Biochemist: The target is a DUF2917 domain-containing protein from Jeongeupia, possibly just one domain of it. Its sequence is: MLGELEHRRLVRGEVIRIHVSALTITSGFVWVTDDRGRDLLLTTGDRLPGGEWLVEALLPSRIHWTPRGWRVALRQALNRLRRPAAAGRWVIR

The starting design is a 92-residue minibinder: RPRYRATVNVDGEPVPATVYPDDAGNLALLFDRPDPDDPDGRRYRQVAAITPDDLDGDYEVRARPADDPFGPRETRRARISLDPADLVEIDQ

Predicted structure:
């Protein structure tokens, strides 16, 4: 949804860990590492796909991302397990 | 944006590096080498930004253990030299 975009200004040397569906570097220079040990150095305009990223600002930087919500993941998992409802008015919560 | 490979000299040792230019012409280097002070020879992923105006100088290096991607990072210093003739562009 349009209201789910997060923004963060990072000072030089600041390190954050984020779980995202998409990430964009809007200014600065960052060192990004994934949980498999892949390292990337990214700057203005660079984008990353979804994942869990450790992000360090090598220069003062701004980043934007779309968070990956646990509720979305849970809903998708439950939909995969759902059986056709027999009918009636009951709803499992 | 093009990336490059180069062999850079780090404290007298030739080390392969990936080189990332920024819009201002600075070069960010990514390389991997053992910690000379670690008795077990643990390898570290290291990152430094160097200026095109000083391609042989003392630079701050950020380091993480190669085997612990989300582990603690530390600041080190190293003498880094890069010959621009050694840069090889990496295709997409």
């Amino acid at each position: 949804m349009l209201g789910e975009l997060e923004h963060r200004r990072l000072v030089r040397g600041e390190v954050i860990r984020i779980h995202v569906s998409a990430l964009t570097i809007t200014s600065g220079f960052v060192w990004v590492t994934d949980d498999r040990g892949r390292d990337l150095l990214l700057t203005t305009g660079d984008r990353l796909p979804g994942g869990e990223w450790l992000v360090e600002a090598l220069l003062p930087s701004r980043i934007h991302w779309t968070p990956r919500g646990w509720r979305v993941a849970l809903r998708q998992a439950l939909n995969r397990l759902r059986r056709p409802a027999a009918a009636g008015r009951w709803v499992i919560r | 944006r093009p990336r490059y490979r180069a062999t850079v000299n780090v404290d007298g040792e030739p080390v392969p590096a990936t080189v990332y230019p920024d819009d201002a012409g600075n070069l960010a280097l990514l390389f991997d080498r053992p910690d000379p002070d670690d008795p077990d020879g643990r390898r570290y992923r290291q990152v430094a930004a160097i200026t095109p105006d000083d391609l042989d100088g003392d630079y701050e290096v950020r380091a993480r253990p190669a085997d612990d991607p989300f582990g603690p990072r530390e600041t080190r210093r190293a003498r880094i030299s890069l010959d621009p003739a050694d840069l090889v562009e990496i295709d997409q």

Where does it sit?

Structural biologist: On a surface of strands and loops, where the target's hydrophobic F29, W31, L41, L54, L58 and L59 lie among the acidic D39, D46, E52 and E56. The structures are computed, and every effect on binding is a call from a predicted interface rather than a measurement.

Biochemist: Each candidate is compared with the best design so far, the parent. Could D22N weaken the interaction?

Structural biologist: Unlikely; predicted binding stays similar. D22, on the binder's second strand, rests against the target's F29, which asparagine only grazes. Neither that contact nor the charge seems to matter much. The parent stays.

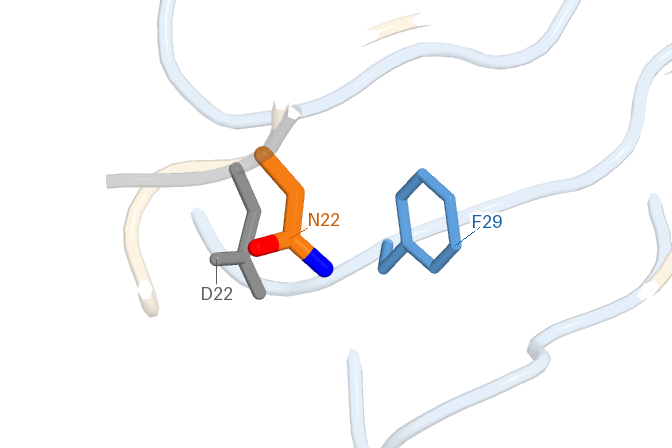
D22N beside the target's F29, with the old side chain gray, the new one orange and target residues blue. Each close-up shows one of several predicted models, with close polar atoms joined by dashes; the discussion ignores those that don't recur across predictions.

Biochemist: Is the R62Y variant going to bind worse?

Structural biologist: Yes, far worse in the prediction. R62, on the fifth strand, lies against the target's W31 and forms a salt bridge with E56. Tyrosine keeps W31 and reaches L58 but loses E56, suggesting that ring packing cannot replace the charge pair.

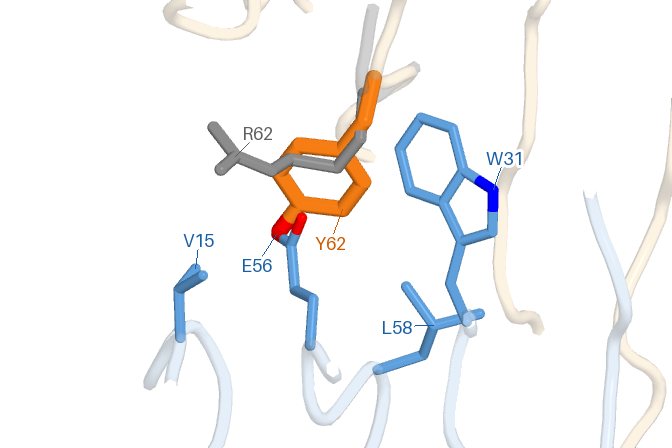
R62Y with the target's V15, W31, E56 and L58.

Biochemist: If I introduce V47F/R73L, does binding go down?

Structural biologist: Yes, it is predicted to drop sharply, and no reliable pose emerges. V47, on the fourth strand, nestles among the target's W31, L41 and L58. The binder's loop residue R73 covers W31 and L54, hydrogen-bonds to T33 and pairs with E56. Phenylalanine may crowd the former spot, and leucine cannot make the polar bonds, but I can't separate the effects.

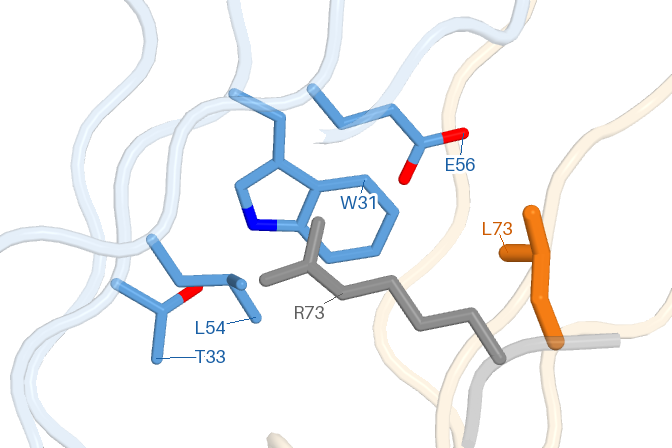
R73L with the target's W31, T33, L54 and E56.

Biochemist: Does A28M/R64Y lose or gain affinity?

Structural biologist: It loses a great deal of predicted affinity. On the third strand, methionine keeps alanine's contact with the target's F29 and adds L59. On the fifth, tyrosine still meets W31 and T33, but trades R64's salt bridge with D39 for a hydrogen bond and gives up the bond to G37's backbone. The lost charge is a plausible cause, though neither change appears alone.

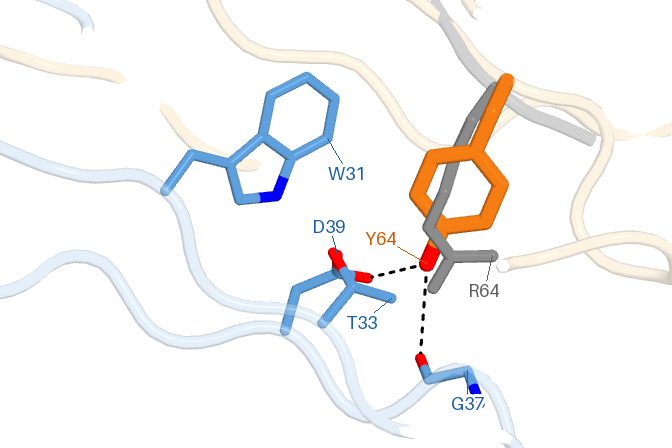
R64Y with the target's W31, T33, G37 and D39, the old binder laid onto the new pose.

Biochemist: What happens to binding with R1S/P21I?

Structural biologist: Predicted binding increases. R1, at the binder's tip, touches the target's T43 and forms a salt bridge with D46. Serine instead hydrogen-bonds to D46, with the backbone taking part. On the second strand, P21 has no consistent contact and isoleucine just brushes F29, while the binder's A28 and L30 now reach the target's L41. Replacing proline may let the strands settle closer, but either change could be responsible. This becomes the parent.

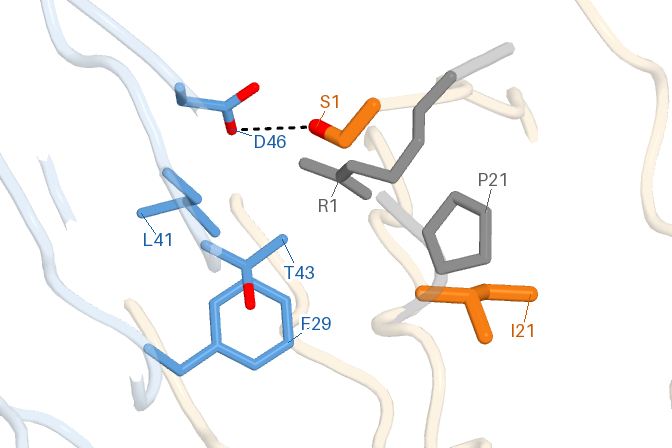
R1S/P21I with the target's F29, L41, T43 and D46.

Biochemist: Does R62H give the target a stronger partner than this parent?

Structural biologist: No, a much weaker one is predicted. Histidine touches the target's W31 and L58 and even hydrogen-bonds to E56, but the salt bridge is gone. Together with tyrosine, this suggests the position needs arginine's reach and positive charge.

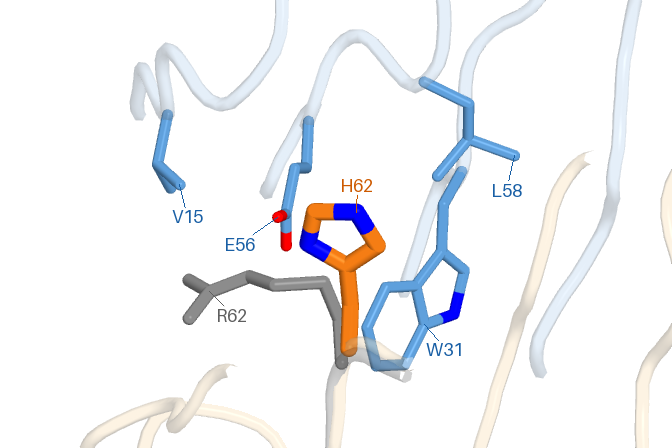
R62H with the target's V15, W31, E56 and L58.

Biochemist: Could P69E/R73L weaken the interaction?

Structural biologist: Yes, it likely weakens it greatly, leaving no dependable pose. The binder's loop residue P69 sits against the target's D35 and G37, so glutamate could bring like charges together and loosen the loop. Leucine again removes R73's means of bonding to T33 and E56. Either could do the damage.

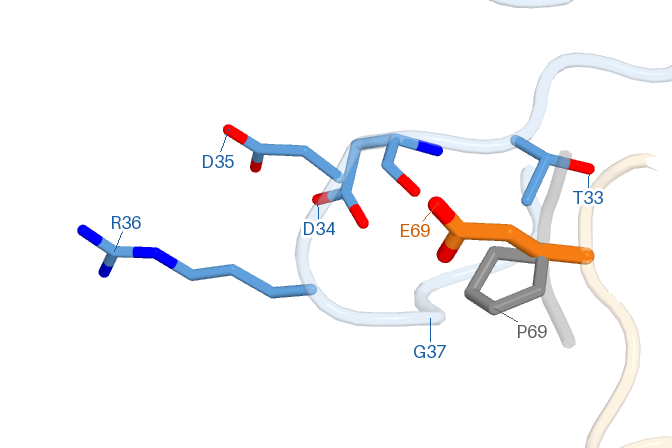
P69E with the target's stretch from T33 to G37.

Biochemist: Is R73S on its own going to bind worse?

Structural biologist: Yes, predicted binding is far worse. Serine hydrogen-bonds to the target's E56 but leaves W31 and L54. The binder's R64 shifts its salt bridge to E56, abandoning D39 and G37. I infer that R73 both supplies contacts and frees its neighbor to serve D39.

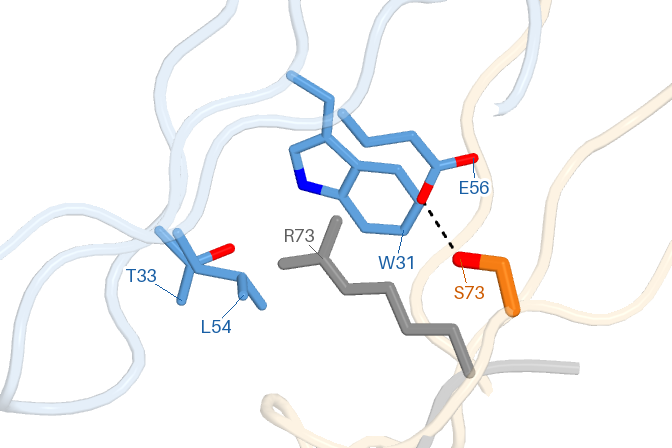
R73S with the target's W31, T33, L54 and E56.

Biochemist: If I introduce L30F/R62M, does binding go down?

Structural biologist: Yes, steeply, by the prediction. On the third strand, phenylalanine keeps L30's contact with the target's D39 but loses L41. Methionine keeps W31 but loses E56, and the binder's R64 again leaves D39 for E56. That fits the other replacements of R62, although L30F may contribute.

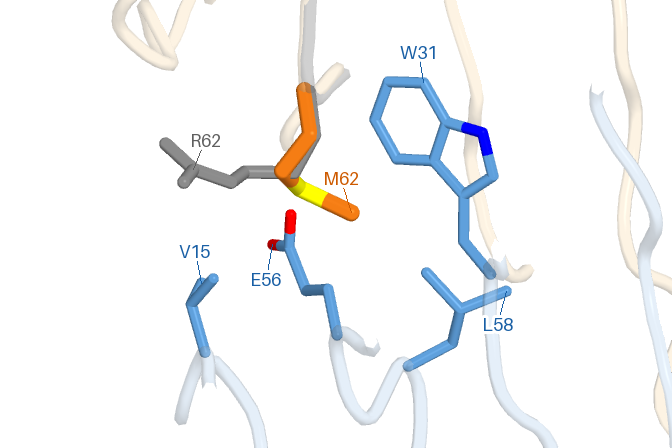
R62M with the target's V15, W31, E56 and L58.

Biochemist: Does A49L lose or gain affinity?

Structural biologist: It gains predicted affinity. Alanine, on the fourth strand, scarcely reaches the target's L58 and L59. Leucine settles against both and against F29, apparently filling spare room in a hydrophobic patch. This is the new parent, carrying R1S/P21I/A49L.

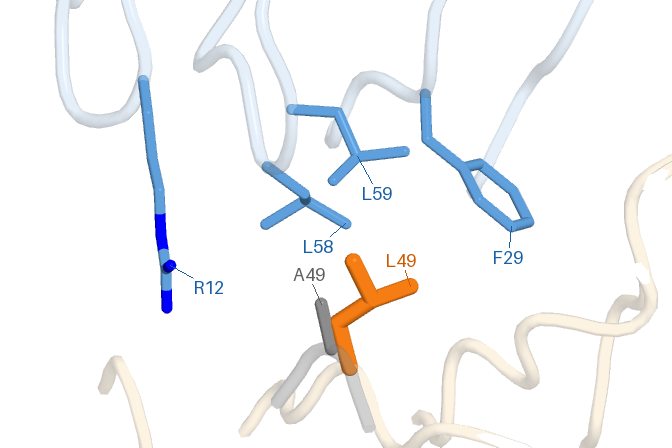
A49L with the target's R12, F29, L58 and L59.

Biochemist: What happens with A28Q/L29A?

Structural biologist: Binding is expected to decrease. Glutamine keeps A28's contact with the target's F29 but swaps L41 for L58, and shortening the binder's L29 removes a faint touch on L41. The binder's S1 also loses its bonds to D46. A polar group in this greasy patch, or a less supported strand, could shift the fit.

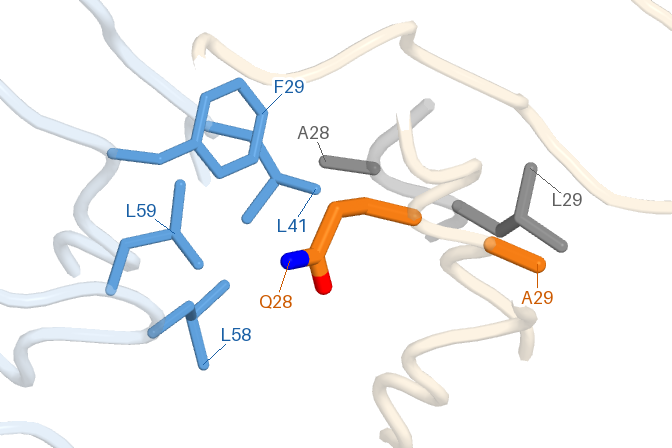
A28Q/L29A with the target's F29, L41, L58 and L59.

Biochemist: Does V47I/L49I give the target a stronger partner?

Structural biologist: No, a far weaker one in the prediction. I47 meets the same target residues as valine, while I49 keeps F29 and L58 but misses L59. The binder's L30 also slips off L41, and R62 packs less against E56. These modest losses don't fully explain the drop, though they hint that shape matters here.

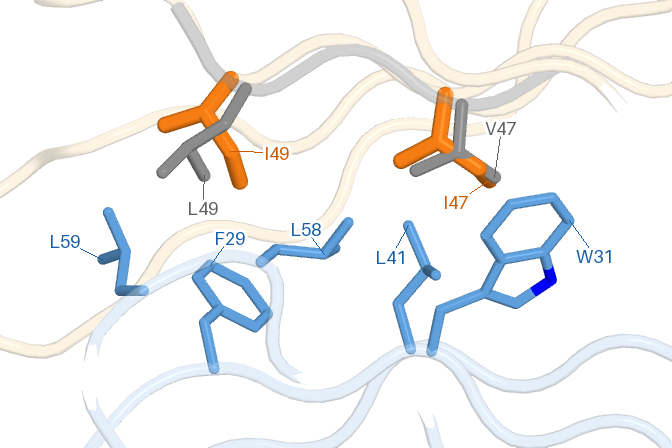
V47I/L49I with the target's F29, W31, L41, L58 and L59.

Biochemist: Could R62L/R64W weaken the interaction?

Structural biologist: Yes, probably severely; the complex has no trustworthy pose. The parent's arginines pair with the target's E56 and D39, and both lie against W31. Leucine and tryptophan offer hydrophobic surface but nothing to balance those acids, a likely reason.

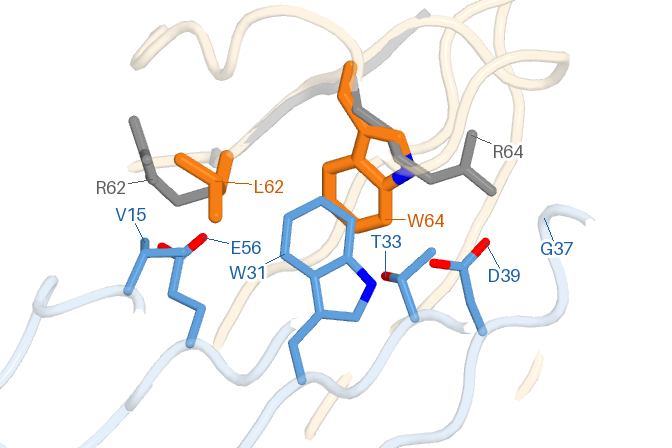
R62L/R64W with the target's W31, D39 and E56, the variant laid onto the earlier design's pose.

Biochemist: Is A78R going to bind worse?

Structural biologist: No, about equally well, as modelled. Neither side chain at this sixth-strand position makes lasting contact with the target, so the added charge seems to have no partner there. The parent stays.

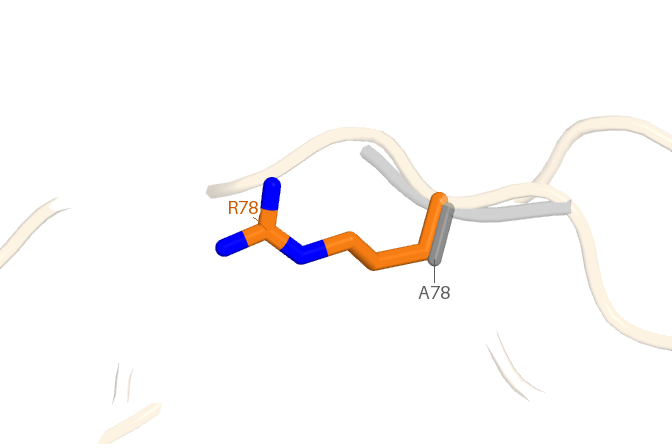
A78R, with no target residue close enough to draw.

Biochemist: If I introduce A66L, does binding go down?

Structural biologist: No, predicted binding holds steady. Neither alanine nor leucine in this loop engages the target. The binder's R45 gains some packing on the target's D39, without evident benefit, and we keep the parent.

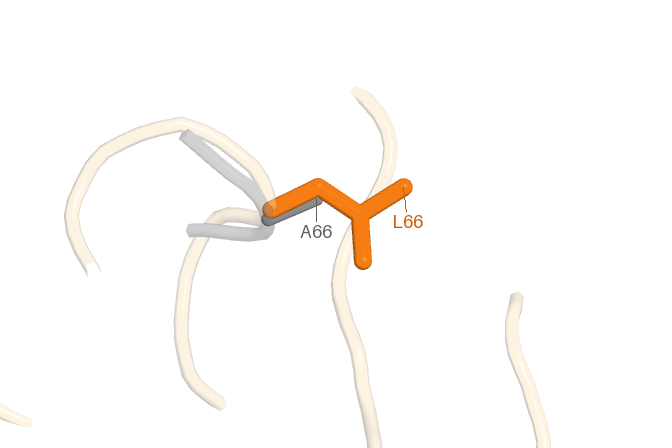
A66L, with no target residue near enough to show.

Biochemist: Does N26S/R73H lose or gain affinity?

Structural biologist: Predicted affinity falls a long way. N26, on the third strand, skims the target's F29 and L59, and serine skims only F29. Histidine touches V15, W31 and L54 and hydrogen-bonds to E56, yet lacks R73's salt bridge and its bond to T33. Given R73S, I suspect the missing arginine, but N26S is not ruled out.

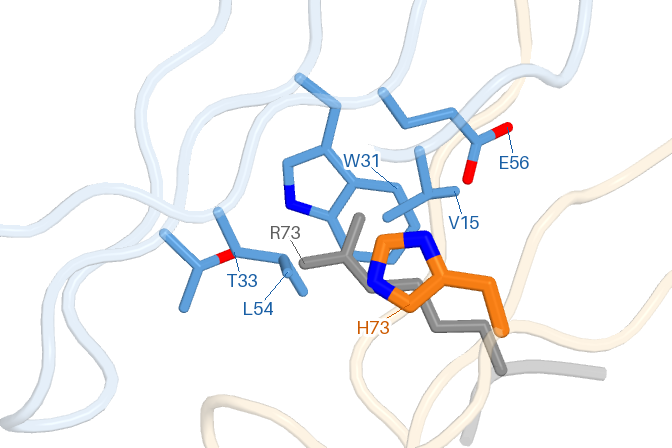
R73H with the target's V15, W31, T33, L54 and E56.

Biochemist: What happens with E60L/F70W?

Structural biologist: Predicted binding stays put. E60, on the fifth strand, starts out paired with the target's R12 but hardly touches it in this parent, and leucine makes no regular contact. The loop residue F70 lies against the target's R17, D34, D35, E52 and L54. Tryptophan keeps these and hydrogen-bonds to the backbone of T33 and D34, while the binder's R73 loses L54. Gains and losses may cancel, and the parent stays.

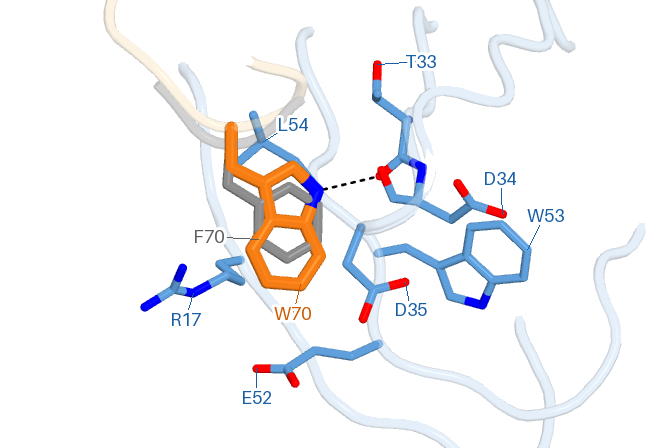
F70W with the target's R17, T33, D34, D35, E52 and L54.

Biochemist: Does A63Q give the target a stronger partner?

Structural biologist: No, an equivalent one is predicted. Alanine and glutamine alike only graze the target's W31. Lying between R62 and R64 on a strand, this side chain probably points away.

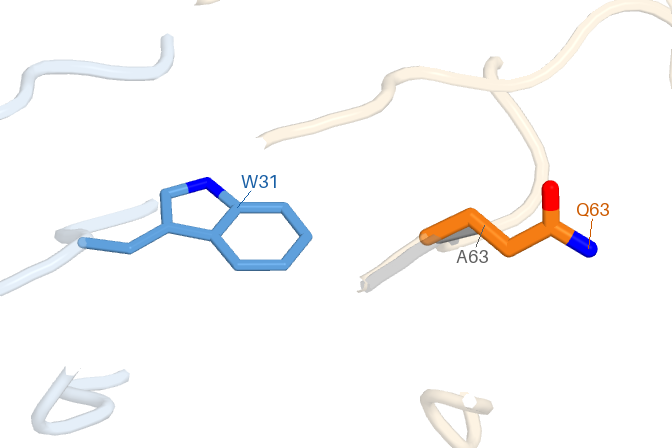
A63Q with the target's W31.

Biochemist: Which design comes out best overall?

Structural biologist: The one carrying R1S/P21I/A49L, predicted to bind far better than the start, with a confidently modelled interface: SPRYRATVNVDGEPVPATVYIDDAGNLALLFDRPDPDDPDGRRYRQVALITPDDLDGDYEVRARPADDPFGPRETRRARISLDPADLVEIDQ

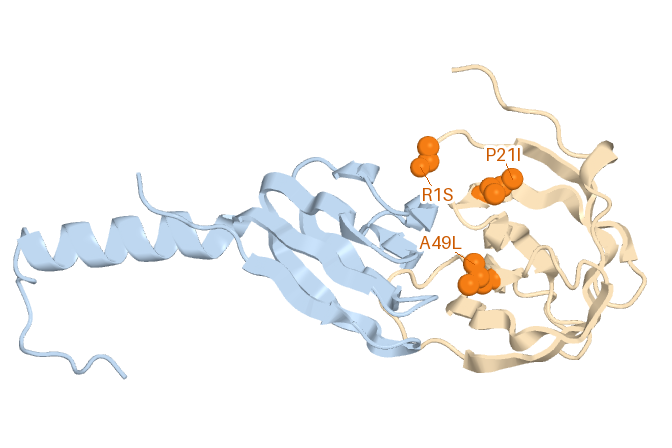
The final complex, with the target pale blue, the binder pale orange and the side chains that differ from the start as orange spheres.

Biochemist: So what does this target want from a binder?

Structural biologist: The predictions favor arginines at binder positions 62, 64 and 73, lying against the target's W31 and pairing with E56 and D39, which the binder's R45 also meets. The case is clearest for R62 and R73, since R64 only changes in company. Aromatic, aliphatic or short polar replacements are best avoided, even those that keep a hydrogen bond.

Beside that charged cluster, they favor closely fitted hydrophobic side chains: the binder's Y20, A28, L30, V47 and especially L49, covering the target's F29, W31, L41, L58 and L59. Leucine improves on alanine at 49, but other reshaping at 28, 30, 47 and 49 fares poorly in the combinations tried.

At the edges, they favor S1 bonding to the target's D46 together with I21, and keeping P69 with a large aromatic residue at 70 near D35. Changes at binder positions 22, 63, 66 and 78 make little predicted difference.